Scientist: The target is the cyanobacterial large ribosomal subunit protein uL24: MAGRKSSTPTRHKMHVKTGDTVQVISGRDKGKVGEVIKTLPKSSKVVVKDVNIRTKHVKPQQEGESGQIQTFEAPIHSSNVMHYSEKEKVASRIGYQLTEDGRKVRVLKKTGEVID

The starting design is an antibody Fv: VH: EVQLVQSGAEVKKPGSSVKVSCKASGGSFSNYGNNWVRQAPGQGLEWMGGIIDIRGITNYAQKFQGRVTITADESTSTAYMELSSLRSEDTAVYFCARQQKKRIGILYIWGQGTMVTVSS VL: QSVLTQPPSASGTPGLRVTISCSGSSSNIGDAALNWYQHLPGTAPKLLIHSATKRASGVPDRFSGSKSGTSASLAISGLQSEDEADYYCAALDFSTDGYVFGGGTKLTVL

Here is the predicted structure of the unmutated complex.
Amino acid sequence: MAGRKSSTPTRHKMHVKTGDTVQVISGRDKGKVGEVIKTLPKSSKVVVKDVNIRTKHVKPQQEGESGQIQTFEAPIHSSNVMHYSEKEKVASRIGYQLTEDGRKVRVLKKTGEVID
Amino acid sequence: EVQLVQSGAEVKKPGSSVKVSCKASGGSFSNYGNNWVRQAPGQGLEWMGGIIDIRGITNYAQKFQGRVTITADESTSTAYMELSSLRSEDTAVYFCARQQKKRIGILYIWGQGTMVTVSS
Amino acid sequence: QSVLTQPPSASGTPGLRVTISCSGSSSNIGDAALNWYQHLPGTAPKLLIHSATKRASGVPDRFSGSKSGTSASLAISGLQSEDEADYYCAALDFSTDGYVFGGGTKLTVL
Repeated sequence: MAGRKSSTPTRHKMHVKTGDTVQVISGRDKGKVGEVIKTLPKSSKVVVKDVNIRTKHVKPQQEGESGQIQTFEAPIHSSNVMHYSEKEKVASRIGYQLTEDGRKVRVLKKTGEVID
Repeated sequence: EVQLVQSGAEVKKPGSSVKVSCKASGGSFSNYGNNWVRQAPGQGLEWMGGIIDIRGITNYAQKFQGRVTITADESTSTAYMELSSLRSEDTAVYFCARQQKKRIGILYIWGQGTMVTVSS
Repeated sequence: QSVLTQPPSASGTPGLRVTISCSGSSSNIGDAALNWYQHLPGTAPKLLIHSATKRASGVPDRFSGSKSGTSASLAISGLQSEDEADYYCAALDFSTDGYVFGGGTKLTVL
């Protein structure tokens, strides 16, 4: 299979938005559910609360102080998440419909829930 | 708890019209999409039309397009279905049913049904 | 001809398990919430299962649903005489923007 790469920077359309509840569907955090903290459209990545937790060593600011270990949510690719219904406890794909006034709204396909 | 109460049975002649009412009580009328489903004797359930998706506007099953009009009066919390040019095969029990507007495609609450008999 | 296909009848023995199938397409069962309604003649239909697997309020846990691809199934365990009714699967169909019912299954409890 031959893939194509853009020769110029582009912003990718994101199927998830900040504030959405998602479930991780692949990778080491598979099964975890969390809220999208932010999206990174240039890389098609998302940051999900309590998902992909990493540590970093914060260097001491003064001589003689020990460094600190902090944790943070590192980005994951958006293809690794799916929208999640907290009410029904299932992951679902979304559909889009236009309202009469032309707004595009999102609906969980499995449950019929309107998420916009 | 929302309840749907429909108007009483009707006997109609071929070629006439019938208008069935469905009054909602015990909840917010505007949070729901009103739908109509019928069952002819010996037959299954058949959706006629209503507000069943995100658009918030009435859609009609193709079979009934042009003969059915579904309306609502929010001030009285009442939905109506009018079926015109009645034929004997329109003899059926007519049910109103409602979806929640934030939860599409699910007919959550049903009325008791209204028998409409079309005979000469 | 129903958009959703169900067997016209089914029968089961009290205390045992019965299943009722429903077959459709990607534009309905595949893409939309799949629901089951119970209809006792002379009464209003009742929402039994929504979202393929979720029991509506007040529905006993002996009723369960499943869905795979464009097919779904309603299962009734511990079958009781009061379960004798007509059962309909239904879903929104995104190709017609309408609601579709299966032809219904008349369940007899022997």

How does it sit?

Colleague: The structures and binding outcomes here are all computed, not measured. With each chain numbered sequentially, the Fv lies across a target strand around Q97 and the loop from K109 to V114.

In CDR-H3, heavy K102 and I104 make backbone hydrogen bonds with target V114 and G112, while heavy R103 forms a salt bridge with target E88. Heavy I54 rests against target Q97, V105, V107 and V114. Light A33 pairs with the backbone of target K109, whose charge is met by light D31.

Scientist: Before I order heavy D53N, I54V and I104K with light S51N, are they predicted to hurt binding?

Colleague: Yes, it suffers. Heavy I54 and I104 both cover target V107, so shortening one and charging the other may weaken a hydrophobic patch. Heavy D53 only grazes target Q97, and light S51 touches target T111. The variant has no reliable pose, and no single swap can be blamed.

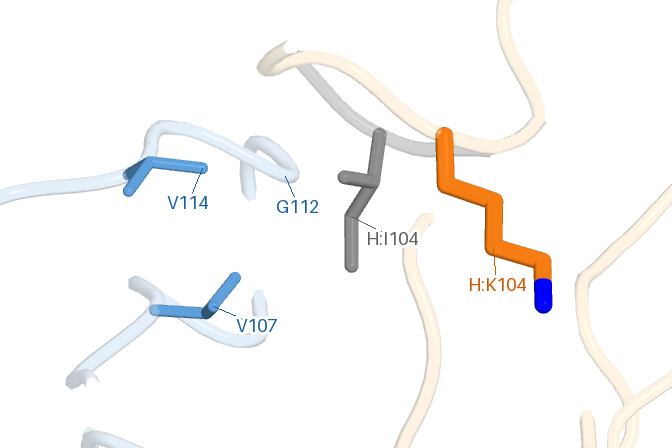
Heavy I104K is laid onto the earlier pose, with the old side chain gray, the new one orange, and target V107, G112 and V114 blue. Throughout, dashed lines are the polar contacts of just the one model drawn; a bond that most other predictions lack is treated as absent in the text.

Scientist: Is heavy I104R alone predicted to bind more strongly?

Colleague: No, it appears weaker. The isoleucine lies against target V107 and G112, and arginine may be a poor substitute for that nonpolar contact in this setting. Where it would settle is uncertain.

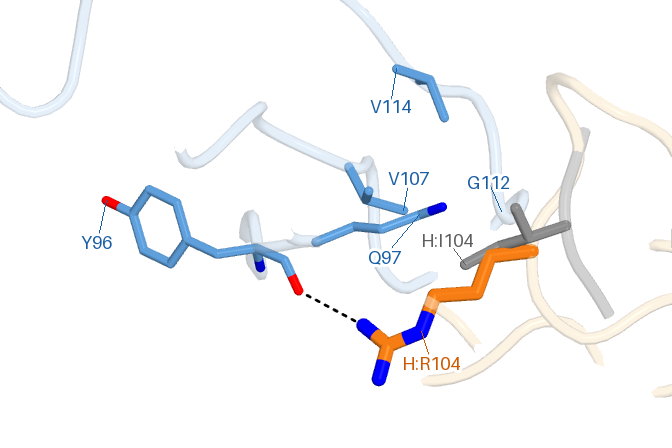
Heavy I104R is shown with target Y96, Q97, V107, G112 and V114.

Scientist: Judge heavy K102N and I104T with light D31G and K54H: does predicted binding drop?

Colleague: Yes, it drops. Glycine cannot keep light D31's salt bridge to target K109, and threonine offers target V107 less hydrocarbon. Heavy K102's contact with target V114 and light K54's with target E88 could also change, but without a dependable pose this is inference.

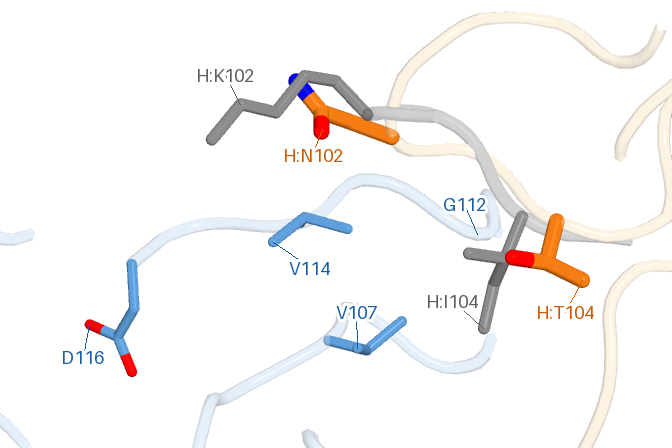
Heavy I104T and K102N are laid onto the earlier pose beside target V107, G112, V114 and D116.

Scientist: Would ordering heavy Y32F cost me binding?

Colleague: Yes, predicted binding suffers. The swap removes a hydroxyl from a CDR-H1 residue with no steady hold on the target, yet the variant cannot be placed confidently. The contacts don't explain it.

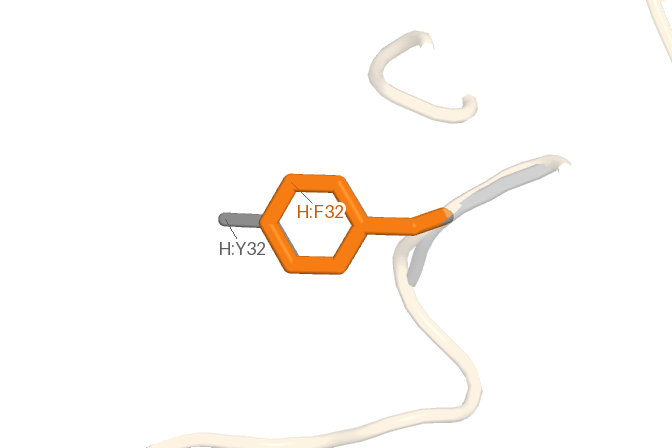
Heavy Y32F is laid onto the earlier pose, with no target residue near enough to draw.

Scientist: Should heavy D53R with light D31E, A33P and S51Y bind more strongly?

Colleague: No, it is predicted to be weaker, with no clear pose. Proline lacks an amide hydrogen and could disturb light A33's backbone bond to target K109. Tyrosine may crowd target T111, where light S51 fits. The other swaps, near target Q97 and K109, could contribute too.

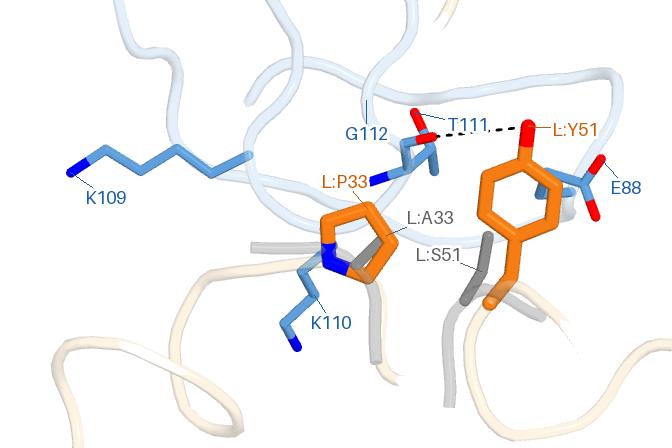
Light A33P and S51Y appear with target E88 and K109 through G112.

Scientist: Take heavy I54P, R55H and K101S with light D31P. Does binding fall?

Colleague: Yes, it falls in the prediction. Light D31P removes the charge facing target K109, and heavy I54P may uncover the target's valines. Heavy R55 and K101 have little contact to lose. The new arrangement is unresolved, so the cause stays open.

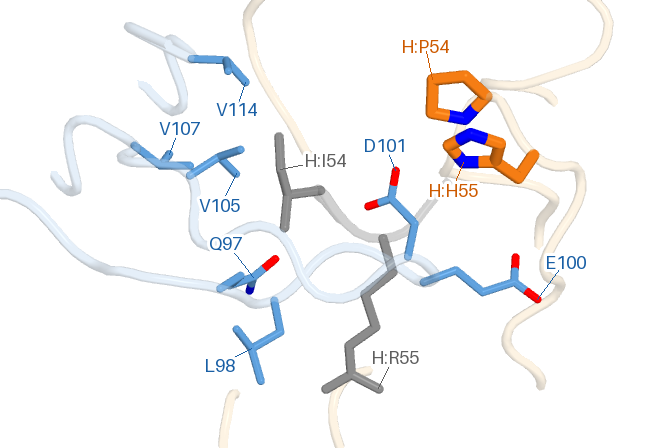
Heavy I54P and R55H are laid onto the earlier pose near target Q97, L98, E100, V105, V107 and V114.

Scientist: Before heavy R55N and I57Y with light D31N and K54D go on the order sheet, do they hurt?

Colleague: Yes, expected binding suffers, and the start remains the running best. Light D31N neutralizes target K109's partner, while light K54D puts an acid beside target E88. The heavy swaps remove positive charge and add bulk near target E100. Poorer charge matching is plausible, though no trustworthy pose confirms it.

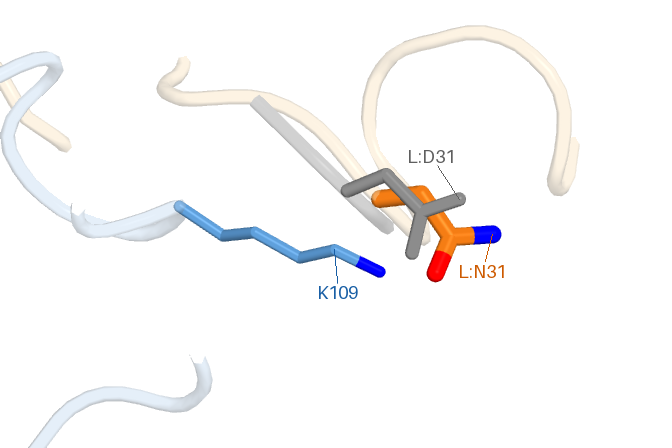
Light D31N is laid onto the earlier pose next to target K109.

Scientist: Is the trial with heavy I54P and I104R plus light K54R and F94W predicted to bind more strongly?

Colleague: Yes, it appears stronger, and all four swaps enter the running best. Light F94 only brushes target Q97, whereas the larger tryptophan lies against target G95, V107 and K109. Heavy R104 leaves target V107, keeps the backbone bond to G112 and adds a hydrogen bond to the backbone of Y96. Heavy P54 sits on target T99 and E100 instead of the valines, and light R54 forms a salt bridge with target E88. Elsewhere, heavy R55 meets target E100, and light K67 approaches the like-charged target K110.

Since heavy I104R loses alone, context matters. Perhaps tryptophan takes over covering target V107, freeing arginine for polar contacts, but no trial isolates that.

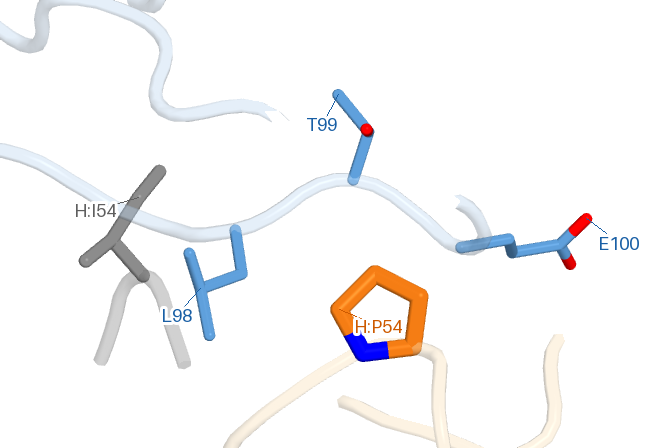
Heavy I54P is shown with target L98, T99 and E100, the old binder laid onto the new pose.

Scientist: Judge light R54A on that design: does binding drop?

Colleague: No, predicted binding climbs, and alanine is carried forward. It gives up the salt bridge and scarcely reaches target E88, while heavy R55 loses its contact with target E100. Those losses don't explain a gain. Possibly the bridge fails to repay the cost of desolvating and immobilizing arginine.

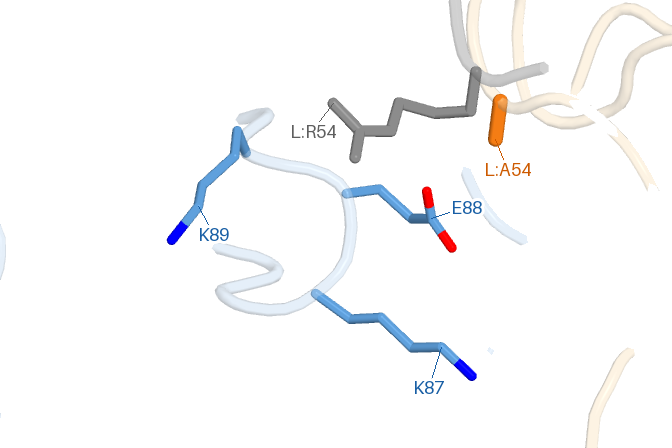
Light R54A appears with target K87, E88 and K89.

Scientist: Before I order light S51W, does it hurt?

Colleague: Yes, predicted binding suffers badly. Serine sits directly against target T111, and with tryptophan no convincing pose emerges. There is probably too little room for a large ring beside that loop.

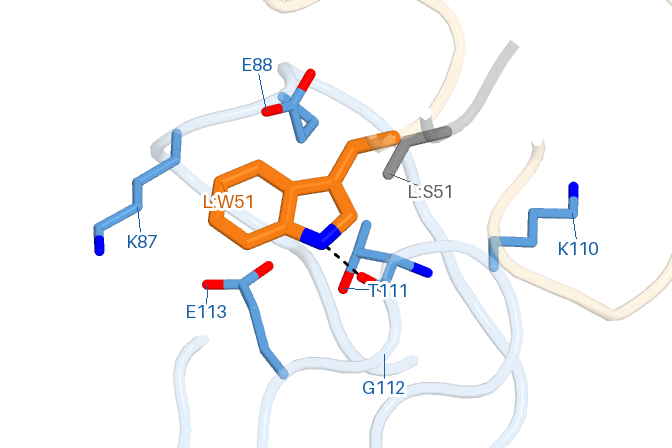
Light S51W is shown with target K87, E88 and K110 through E113.

Scientist: Are heavy Y32L, R55S and R104N expected to strengthen binding?

Colleague: No, it appears far weaker. Heavy N104 keeps the backbone bond to target G112 but lacks arginine's bond to Y96, and heavy L32 loses a faint touch on target Q97. Heavy S55 gains a hydrogen bond to target L98 and contact with T99, but heavy P54 comes off both. Light W94 also loses a hydrogen bond to target K109's backbone. These scattered losses may outweigh the gains.

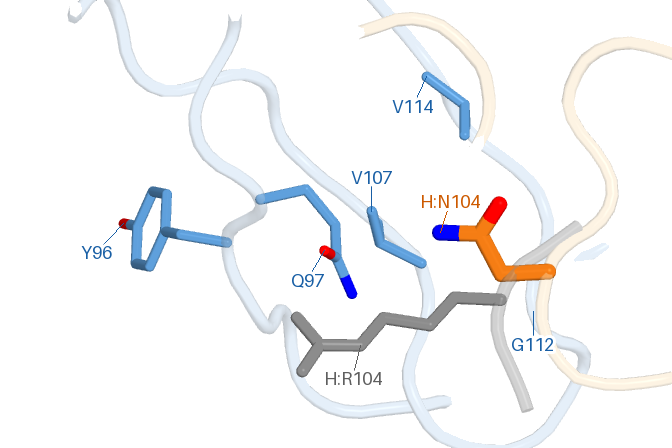
Heavy R104N appears with target Y96, Q97, V107, G112 and V114.

Scientist: Consider heavy Q99P with light A33P and S51D. Does modelled binding drop?

Colleague: Yes, steeply, leaving no reliable pose. Both light positions touch target T111. Proline may disrupt the backbone bond to target K109, and aspartate may be costly to bury. Heavy Q99 has no stable target contact, though proline there could reshape CDR-H3.

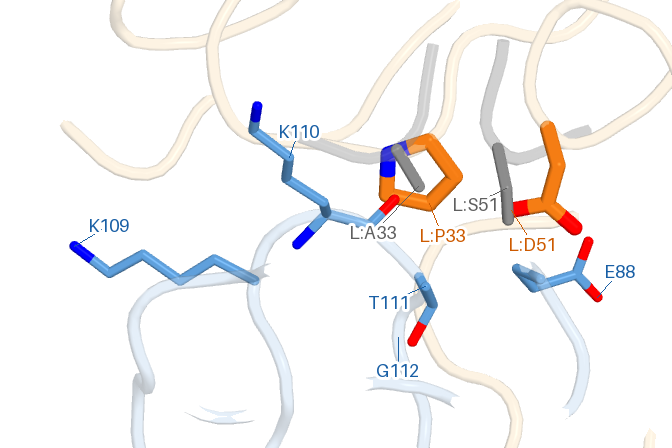
Light A33P and S51D are shown with target E88 and K109 through G112.

Scientist: If I order heavy Y32N, Q99T and K102F, will binding suffer?

Colleague: Yes, it is predicted to. Heavy F102 keeps the backbone bond to target V114 and adds packing there, while heavy R103 gains contact with target T111 and G112. Heavy N32 loses the slight contact with target Q97, and heavy T99 stays off the target. The contacts don't account for the decline.

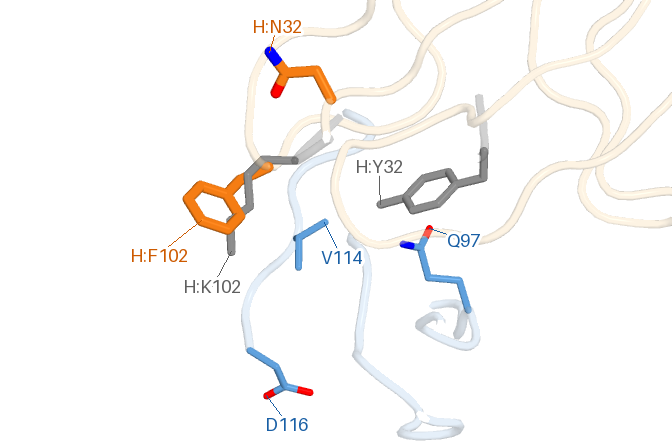
Heavy K102F and Y32N appear with target Q97, V114 and D116.

Scientist: Is the variant with heavy N31I, Y32F and Q99E predicted to bind more strongly?

Colleague: Yes, it appears stronger and becomes the running best. Heavy F32 now rests on target Q97, which tyrosine only skims. Heavy positions 31 and 99 make no lasting contact before or after, and heavy R104 loses its bond to target Y96. The ring's closer fit may help, but heavy Y32F alone loses on the starting design, so it cannot take sole credit.

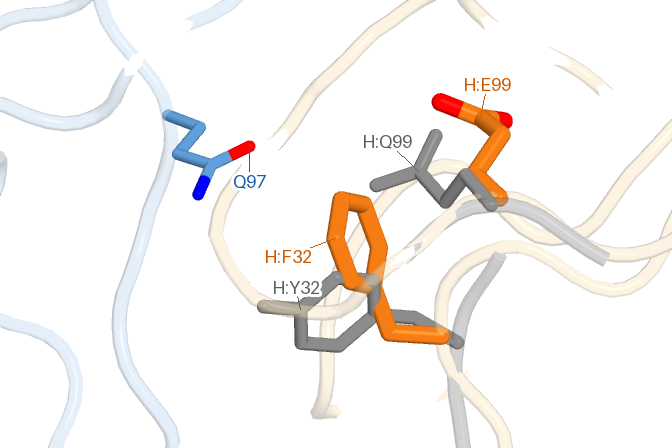
Heavy Y32F and Q99E are shown with target Q97.

Scientist: Which design is best overall?

Colleague: That one, carrying heavy N31I, Y32F, I54P, Q99E and I104R with light K54A and F94W. It is predicted to bind far better than the start, with moderate confidence in its interface: VH: EVQLVQSGAEVKKPGSSVKVSCKASGGSFSIFGNNWVRQAPGQGLEWMGGIIDPRGITNYAQKFQGRVTITADESTSTAYMELSSLRSEDTAVYFCAREQKKRRGILYIWGQGTMVTVSS VL: QSVLTQPPSASGTPGLRVTISCSGSSSNIGDAALNWYQHLPGTAPKLLIHSATARASGVPDRFSGSKSGTSASLAISGLQSEDEADYYCAALDWSTDGYVFGGGTKLTVL

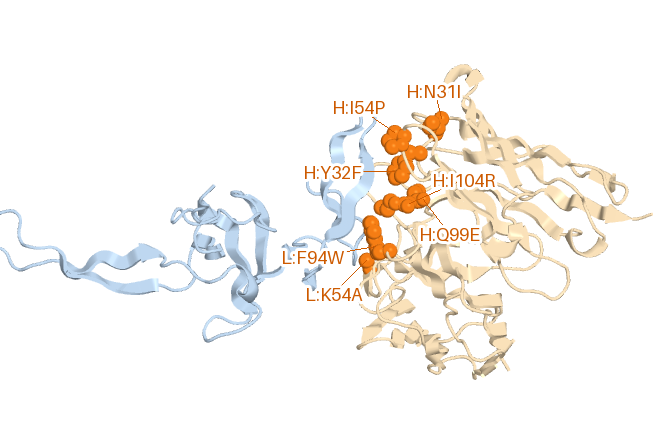
The whole final complex shows the target pale blue, the binder pale orange, and side chains changed from the start as orange spheres.

Scientist: What does this target want from a binder?

Colleague: The predictions favor backbone pairing along its loop: light A33 with target K109, heavy R104 with target G112, and heavy K102 with target V114. Salt bridges flank these, from heavy R103 to target E88 and from light D31, now, to target R93.

They also favor, in combination, tryptophan at light 94 over target G95, V107 and K109, proline at heavy 54 against target L98 to E100, and phenylalanine at heavy 32 on target Q97. Small side chains suit light 51 and 54.

The clearest thing to avoid is bulk at light 51. Proline at light 33 and replacements for light D31 also appear only in losing designs, though always alongside other swaps. An extra contact need not improve predicted binding, and a swap that loses alone can still belong in a better combination.